# Interface edits in a minibinder against a bacterial STAS/SEC14 domain protein

The target was a bacterial STAS/SEC14 domain-containing protein, possibly a single domain of it. Its binding site combined several loops with a helical surface bearing nonpolar side chains.

Target sequence: MRYNPKFKIWLDNNVLIAMVKGSWSQQDAEDFAQEFKAVVTPLLGDDWASVMLLDNWHLGVPGIEPVIKDLVRWKIARGLRYSAHVYWPSTVKEFQLDKMVQDVNSRFELQKFKQPQQAFDWLETHGFNTDNQQKLAVD

Starting binder, 65 residues: SKEEVTMAHFKKLFKIAKGNPEDMLLVKRQLKDYLRRKRREEGDLDVDDDELDEEVERLAKKFLQ

Co-folded model of the target and the binder:
Amino acid sequence: MRYNPKFKIWLDNNVLIAMVKGSWSQQDAEDFAQEFKAVVTPLLGDDWASVMLLDNWHLGVPGIEPVIKDLVRWKIARGLRYSAHVYWPSTVKEFQLDKMVQDVNSRFELQKFKQPQQAFDWLETHGFNTDNQQKLAVD
Amino acid sequence: SKEEVTMAHFKKLFKIAKGNPEDMLLVKRQLKDYLRRKRREEGDLDVDDDELDEEVERLAKKFLQ
């Protein structure tokens, strides 16, 4: 049994959903990347999508930036087609996220949304459906 | 150094957050959590939350000069 108060990662059909919280140390980012790769493994070999719930994320120290940048590169190389980032508008969050989401290719698209439902609706237009969005309301 | 990079990071974030109360609160939370973590690494397990808040406000004022 693994517990981490800084993130929760799960699959719903071909969509990986990550809820991230708090202020991240480099270790938090390393733990996140490790669990992300483990959780997404059943989807590898096909195209998949992700939803990153960032409202309760309070940024990370600079040391997280290369860790997450490497994870983003890894995801795109392994079939990630669409990623939705969900957070209420924040220039500081956008600034740090922009530093970490680079070196992308033309087959990958990232969109930003204010509300989780908008993100799920957007993925649905691309053929990526989810069955249990209610899991967000439990936490 | 790692410390210098981290302080430059916070200085930049405070300048970006200036004039936006929600962003200011977010950067202050990150700085507070960083300072708490650093004190614990230095052996201070009984860090006073009010002292952290005061140090955060002092650093924010310094970075925005």

All structures were modelled, and every statement about binding is a prediction from those models, not a measurement.

In the starting complex, binder helix 1 lay against target P62, T91, V92 and F95. Helix 2 ran from target S90 and V92 across the H58–G60 loop to S23 and S25. Each design was built on, and compared with, the best so far, called the incumbent.

## Design 1: E22R

Binder E22, in helix 2, only grazed target W88. In a word, the prediction for arginine was better, and E22R was carried forward. R22 packed against target W88. The gain may have come from that packing or from removing an unfavorable negative charge.

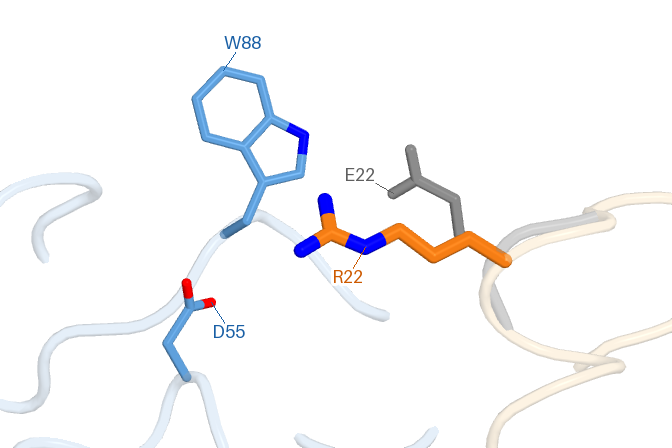
E22R is shown with target D55 and W88, with the old side chain in gray, the new one in orange and target residues in blue. The close-ups each come from a single predicted structure, whose polar contacts are dashed; the text counts only contacts that most of the models share.

## Design 2: H9Y

Binder H9, in helix 1, rested on target P62. With tyrosine present, predicted binding appeared diminished, and the incumbent stood. Y9 kept that contact and hydrogen-bonded to target Q96, but binder V5 lost target P62 and binder L13 lost target V92. The new bond perhaps failed to repay the disturbed packing along the helix.

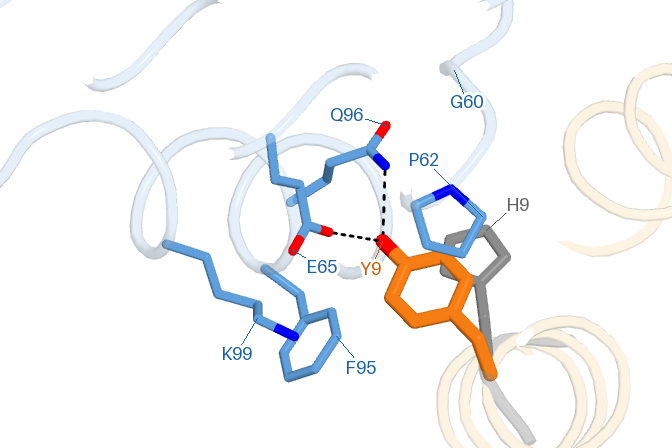
H9Y is shown with target G60, P62, F95 and Q96.

## Design 3: L26Y

Binder L26, in helix 2, sat among target H58, L59, V92 and K93. Computed affinity fell far below the incumbent's, and the edit was dropped. Y26 touched the same residues, while binder V5 and L13 lost target P62 and V92, respectively. The rigid, larger ring probably fitted this space less well than branched leucine.

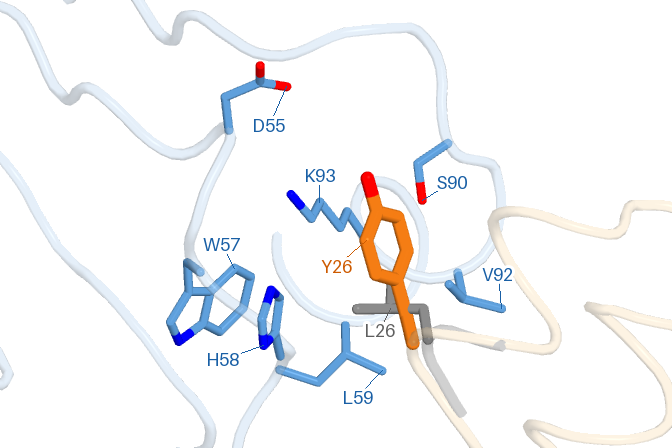
L26Y is shown among target H58, L59, V92 and K93.

## Design 4: H9N/Y34M

Binder H9 lay on target P62, and Y34, in helix 2, brushed target V61. The predicted result was, in short, far worse, and neither edit was kept. N9 still met target P62, but M34 had no stable contact. Binder D23 gained a hydrogen bond to the target V92 backbone, while binder V5, L13 and Q30 lost packing against target P62, V92 and G60, respectively. Looser packing may explain the decline, which could not be assigned to either edit.

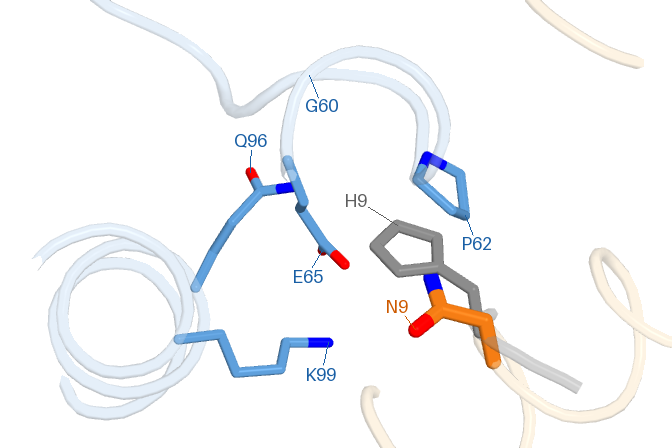
H9N is shown with target G60, P62 and Q96.

## Design 5: I16L/R36K

Binder I16, in helix 1, contacted target T91, V92 and F95, whereas R36, in helix 2, had no lasting target partner. With both edits, modelled binding appeared essentially unaffected, and the incumbent remained. L16 kept target T91 and F95 but not V92, and K36 stayed unengaged. An aliphatic side chain of the same size seemed an adequate substitute at position 16.

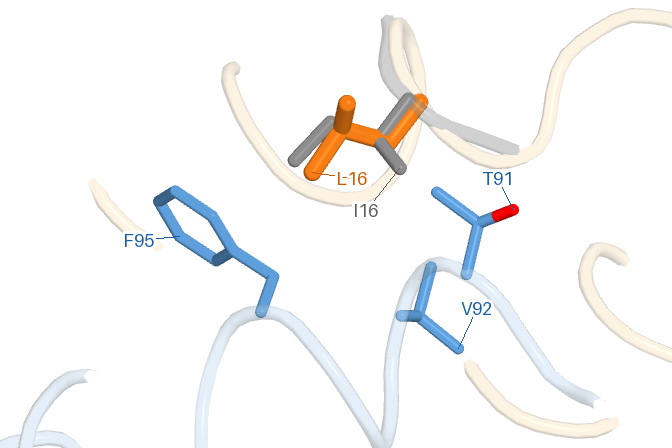
I16L is shown with target T91, V92 and F95.

## Design 6: L26H

Binder L26 bridged the target loop at H58 and L59 and the target helix at V92 and K93. Expected affinity declined with histidine, so leucine stayed. H26 hydrogen-bonded to target H58 and packed against H58 and K93, and binder Q30 gained contact with target S23. However, the polar ring no longer reached target L59 or V92, and this lost hydrophobic packing probably outweighed the new bond.

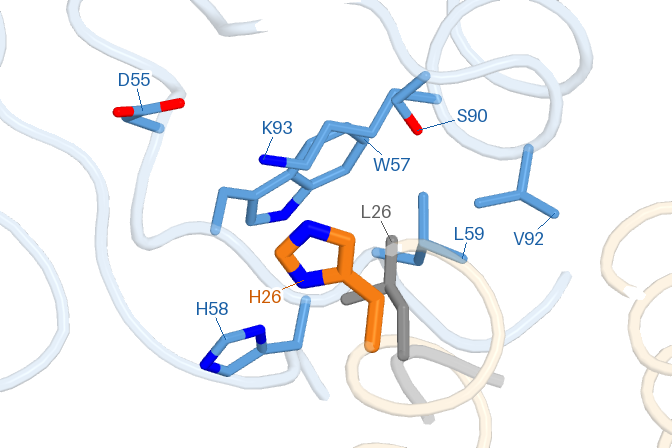
L26H is shown among target H58, L59, V92 and K93.

## Design 7: I16Y

Binder I16 occupied the patch formed by target T91, V92 and F95. Put briefly, tyrosine was predicted to be much worse, and it was discarded. Y16 retained target T91 and F95 and lost V92. Leucine had lost the same contact without evident cost, so aromatic bulk was the likelier cause.

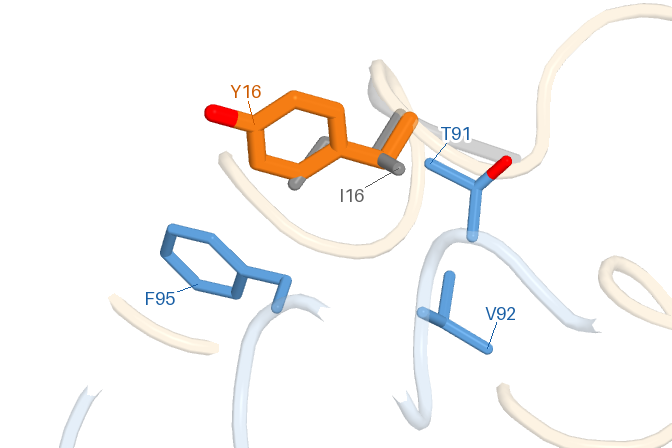
I16Y is shown with target T91, V92 and F95.

## Design 8: R36K

Binder R36, which made no persistent target contact, was now edited alone. In the presence of lysine, predicted binding appeared about the same, and the incumbent was retained. K36 preserved the charge and likewise found no partner. A hydrogen bond appeared between binder H9 and the target G60 backbone, with no evident benefit.

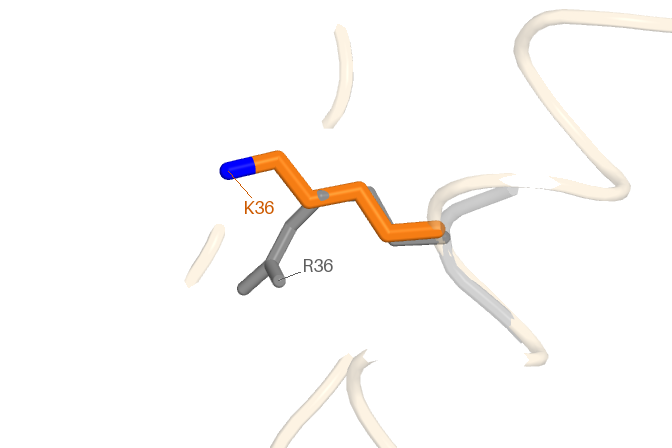
R36K is shown, with no target residue close enough to be drawn.

## Design 9: R29K

Binder R29, in helix 2, leaned on target H58. Computed affinity showed no real departure from the incumbent, which stayed in place. K29 made the same contact, suggesting that either long, positively charged side chain could supply it.

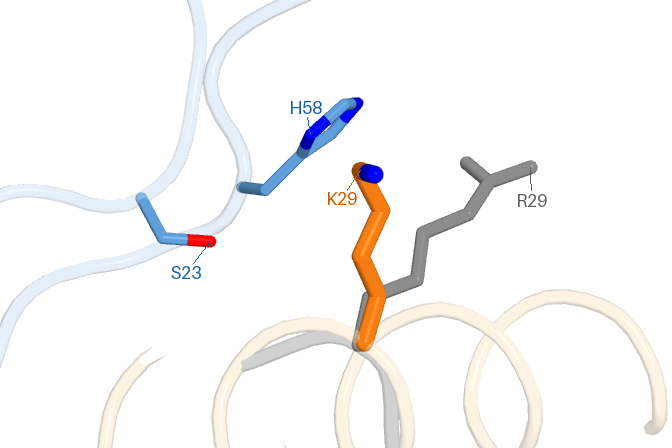
R29K is shown with target S23 and H58.

## Design 10: I16W

Tryptophan replaced binder I16, which had touched target T91, V92 and F95. The prediction came down to far worse, and isoleucine was kept. W16 contacted only target T91 and F95, and binder K12 lost target F95. Binder Q30 gained contact with target S23 but lost its hydrogen bond to the target G60 backbone. As with tyrosine, the ring seemed too bulky, here unsettling contacts on both helices.

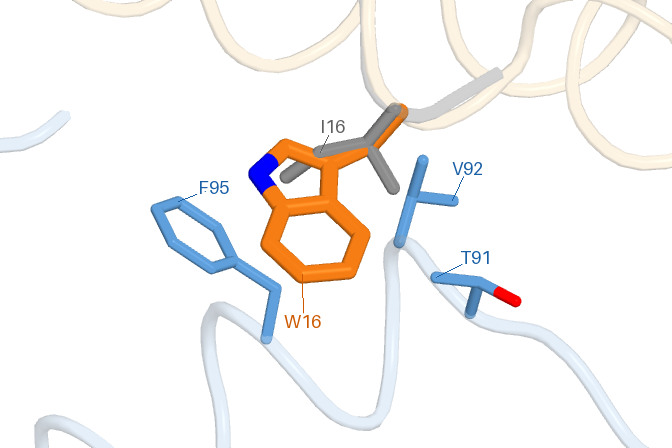
I16W is shown with target T91, V92 and F95.

## Design 11: L26F/D33A

Binder L26 nestled among target H58, L59, V92 and K93, and binder D33, in helix 2, touched and hydrogen-bonded to target S23. With this pair, modelled binding appeared weaker, and both edits were dropped. F26 kept leucine's partners, while A33 lost the bond and scarcely reached target S23. Binder Y34 gained packing against target V61, and binder R22 came near the like-charged target K93. Ring shape, the missing bond or repulsion could each have contributed.

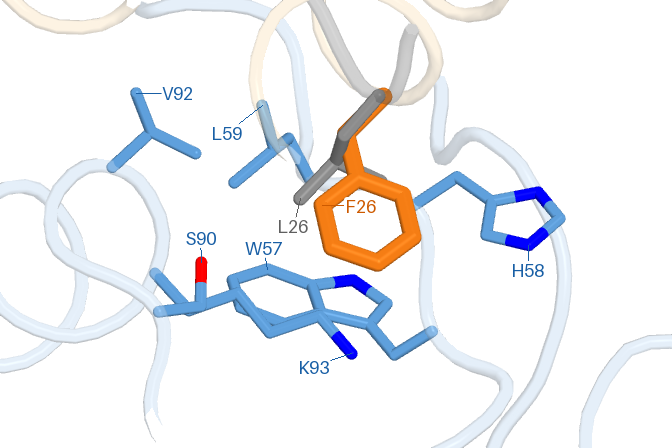
L26F is shown among target H58, L59, V92 and K93.

## Design 12: T6N/K12T

In binder helix 1, T6 skimmed target P62 and K12 lay against target F95. Predicted affinity improved on the incumbent, and both edits were carried forward with E22R. N6 only brushed target V61 and P62, while T12 kept target F95. Binder H9 gained a hydrogen bond to the target G60 backbone, but that bond had also accompanied the neutral R36K. The contacts therefore did not clearly explain the gain, and neither edit could be credited alone.

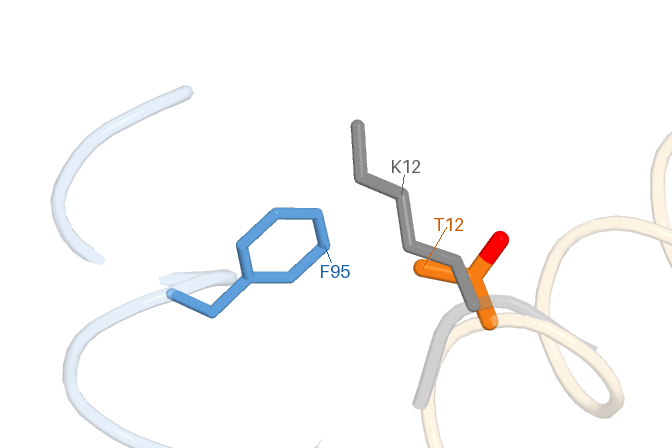
K12T is shown with target F95.

## Design 13: L26W/Q30S

Binder L26 contacted target H58, L59, V92 and K93. One turn along helix 2, Q30 packed against target L59 and G60 and hydrogen-bonded to the G60 backbone. In sum, the pair was predicted to be far worse, and it was rejected. W26 lost target L59 and V92, S30 touched only target L59, and binder L13 lost target V92. Giving up both nonpolar packing and a backbone bond probably caused the drop, though the edits' shares were unresolved.

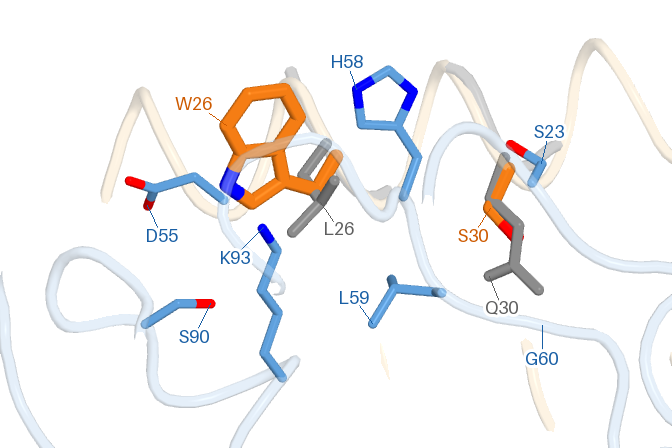
L26W/Q30S is shown with target H58, L59, G60 and K93.

## Design 14: R39K

Binder R39, in helix 2, had no consistent contact with the target. With lysine there, computed binding appeared essentially unchanged, and the incumbent stood. K39 was equally unengaged, as might be expected of a conservative edit outside the interface.

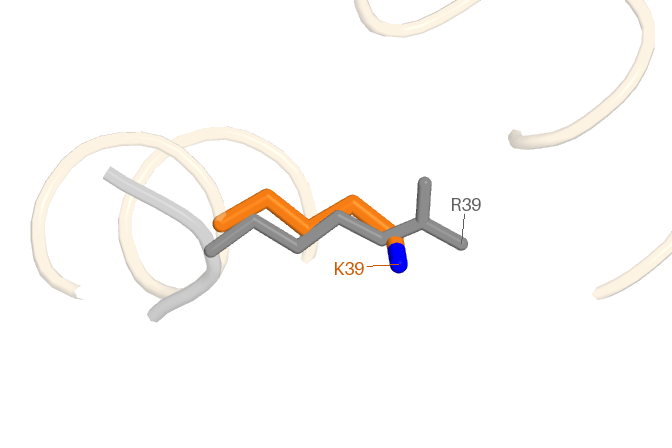
R39K is shown, with no target residue near enough to be drawn.

## Design 15: K2H/A17Y

In binder helix 1, K2 lightly touched target Q26, and A17 lightly touched target V92. Expected affinity declined sharply, and neither edit was kept. The binder could not be placed reliably on the target, so contacts offered no explanation. Crowding by tyrosine in the space of a small alanine was plausible, but an effect of K2H could not be excluded.

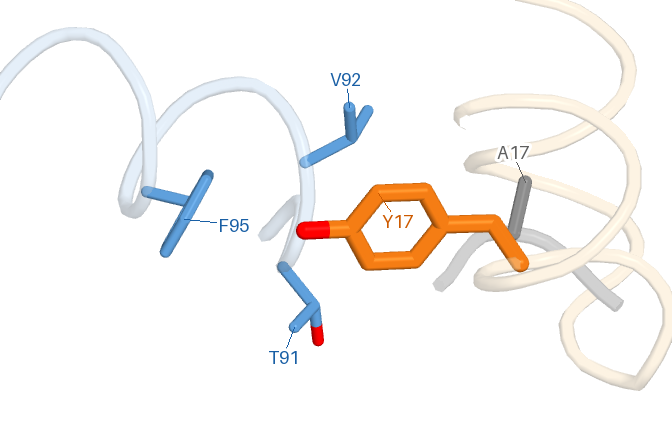
A17Y is shown with target T91, V92 and F95.

## Design 16: Q30H

Binder Q30 lay along target L59 and G60, hydrogen-bonded to the latter's backbone. The one-word prediction for histidine was better, and Q30H joined the incumbent. H30 preserved those interactions and added a hydrogen bond to target S23 and packing against target V61. Its ring, which can both donate and accept hydrogen bonds, probably helped by linking the two target loops.

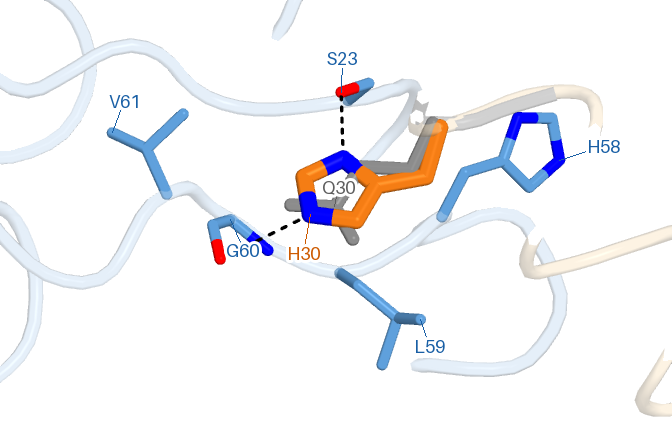
Q30H is shown with target S23, L59, G60 and V61.

## Design 17: H9F/H30S

Binder H9 and H30 both hydrogen-bonded to the target G60 backbone. H9 also touched target P62, while H30 bonded to target S23 and packed against target L59, G60 and V61. With both replaced, predicted binding appeared little affected, and the incumbent remained. F9 packed against target P62 and Q96. S30 touched target L59 and hydrogen-bonded to target S23 and the H58 backbone. Serine may have sufficed because here, unlike in design 13, it linked both loops, although the two edits might also have offset each other.

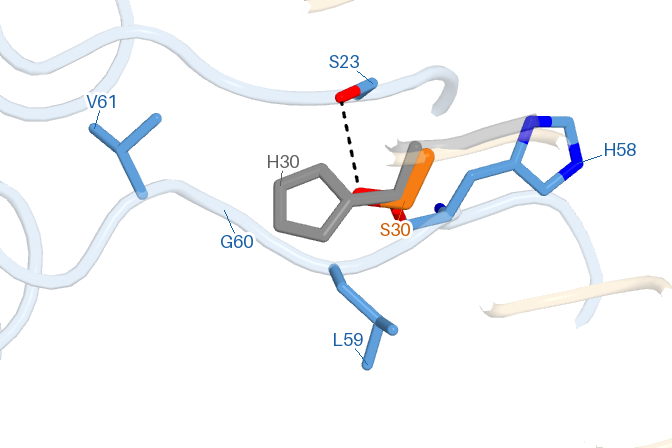
H30S is shown with target S23, H58, L59 and G60.

## Design 18: R22A

Binder R22 rested against target W88. Modelled affinity with alanine stayed about level with the incumbent, and arginine was retained. A22 made no stable target contact. The earlier gain from E22R thus probably owed more to removing glutamate than to packing against target W88.

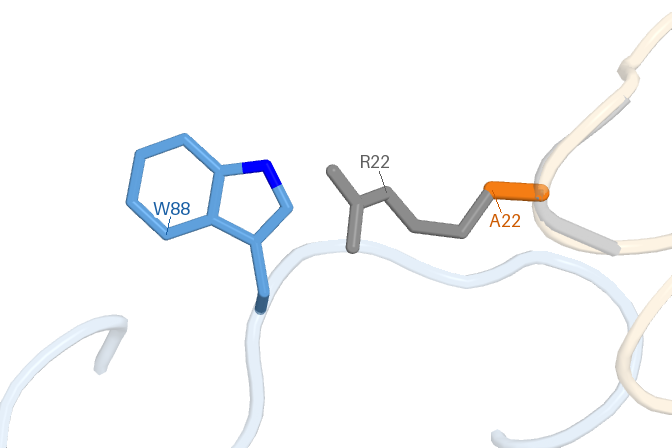
R22A is shown with target W88.

## Final design: T6N/K12T/E22R/Q30H

The best overall was design 16, which was predicted to bind far better than the start and had a confidently modelled interface.

Final sequence: SKEEVNMAHFKTLFKIAKGNPRDMLLVKRHLKDYLRRKRREEGDLDVDDDELDEEVERLAKKFLQ

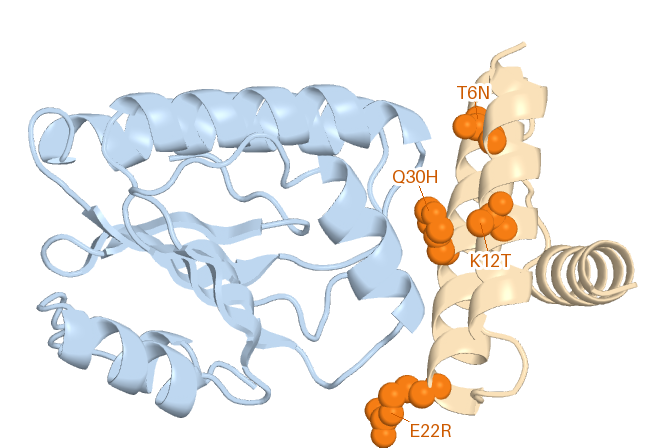
The whole final complex is shown with the target in pale blue, the binder in pale orange and the side chains changed by T6N/K12T/E22R/Q30H as orange spheres.

## What the predictions favored

The predictions favored medium-sized aliphatic side chains at the center of the interface. Binder position 26 did best as leucine, between target H58, L59, V92 and K93, and position 16 suited isoleucine or leucine against target T91 and F95. Binder V5, L13 and V27 supplied further packing, and binder D23 hydrogen-bonded to target S90 and the T91 backbone, although none of these was edited.

Around that center, the models favored a residue at binder position 30 able to hydrogen-bond to both target S23 and the H58–G60 backbone, with histidine the best supported. Binder position 22 accepted arginine or alanine in preference to glutamate, and N6 and T12 were favored as a pair. Binder positions 29, 36 and 39 tolerated lysine in place of arginine.

The predictions argued against aromatic rings at binder positions 16 and 26, tyrosine at position 9 and, less certainly, bulk at position 17. They also disfavored hydrogen bonds gained at the expense of nonpolar packing against target L59, P62 or V92.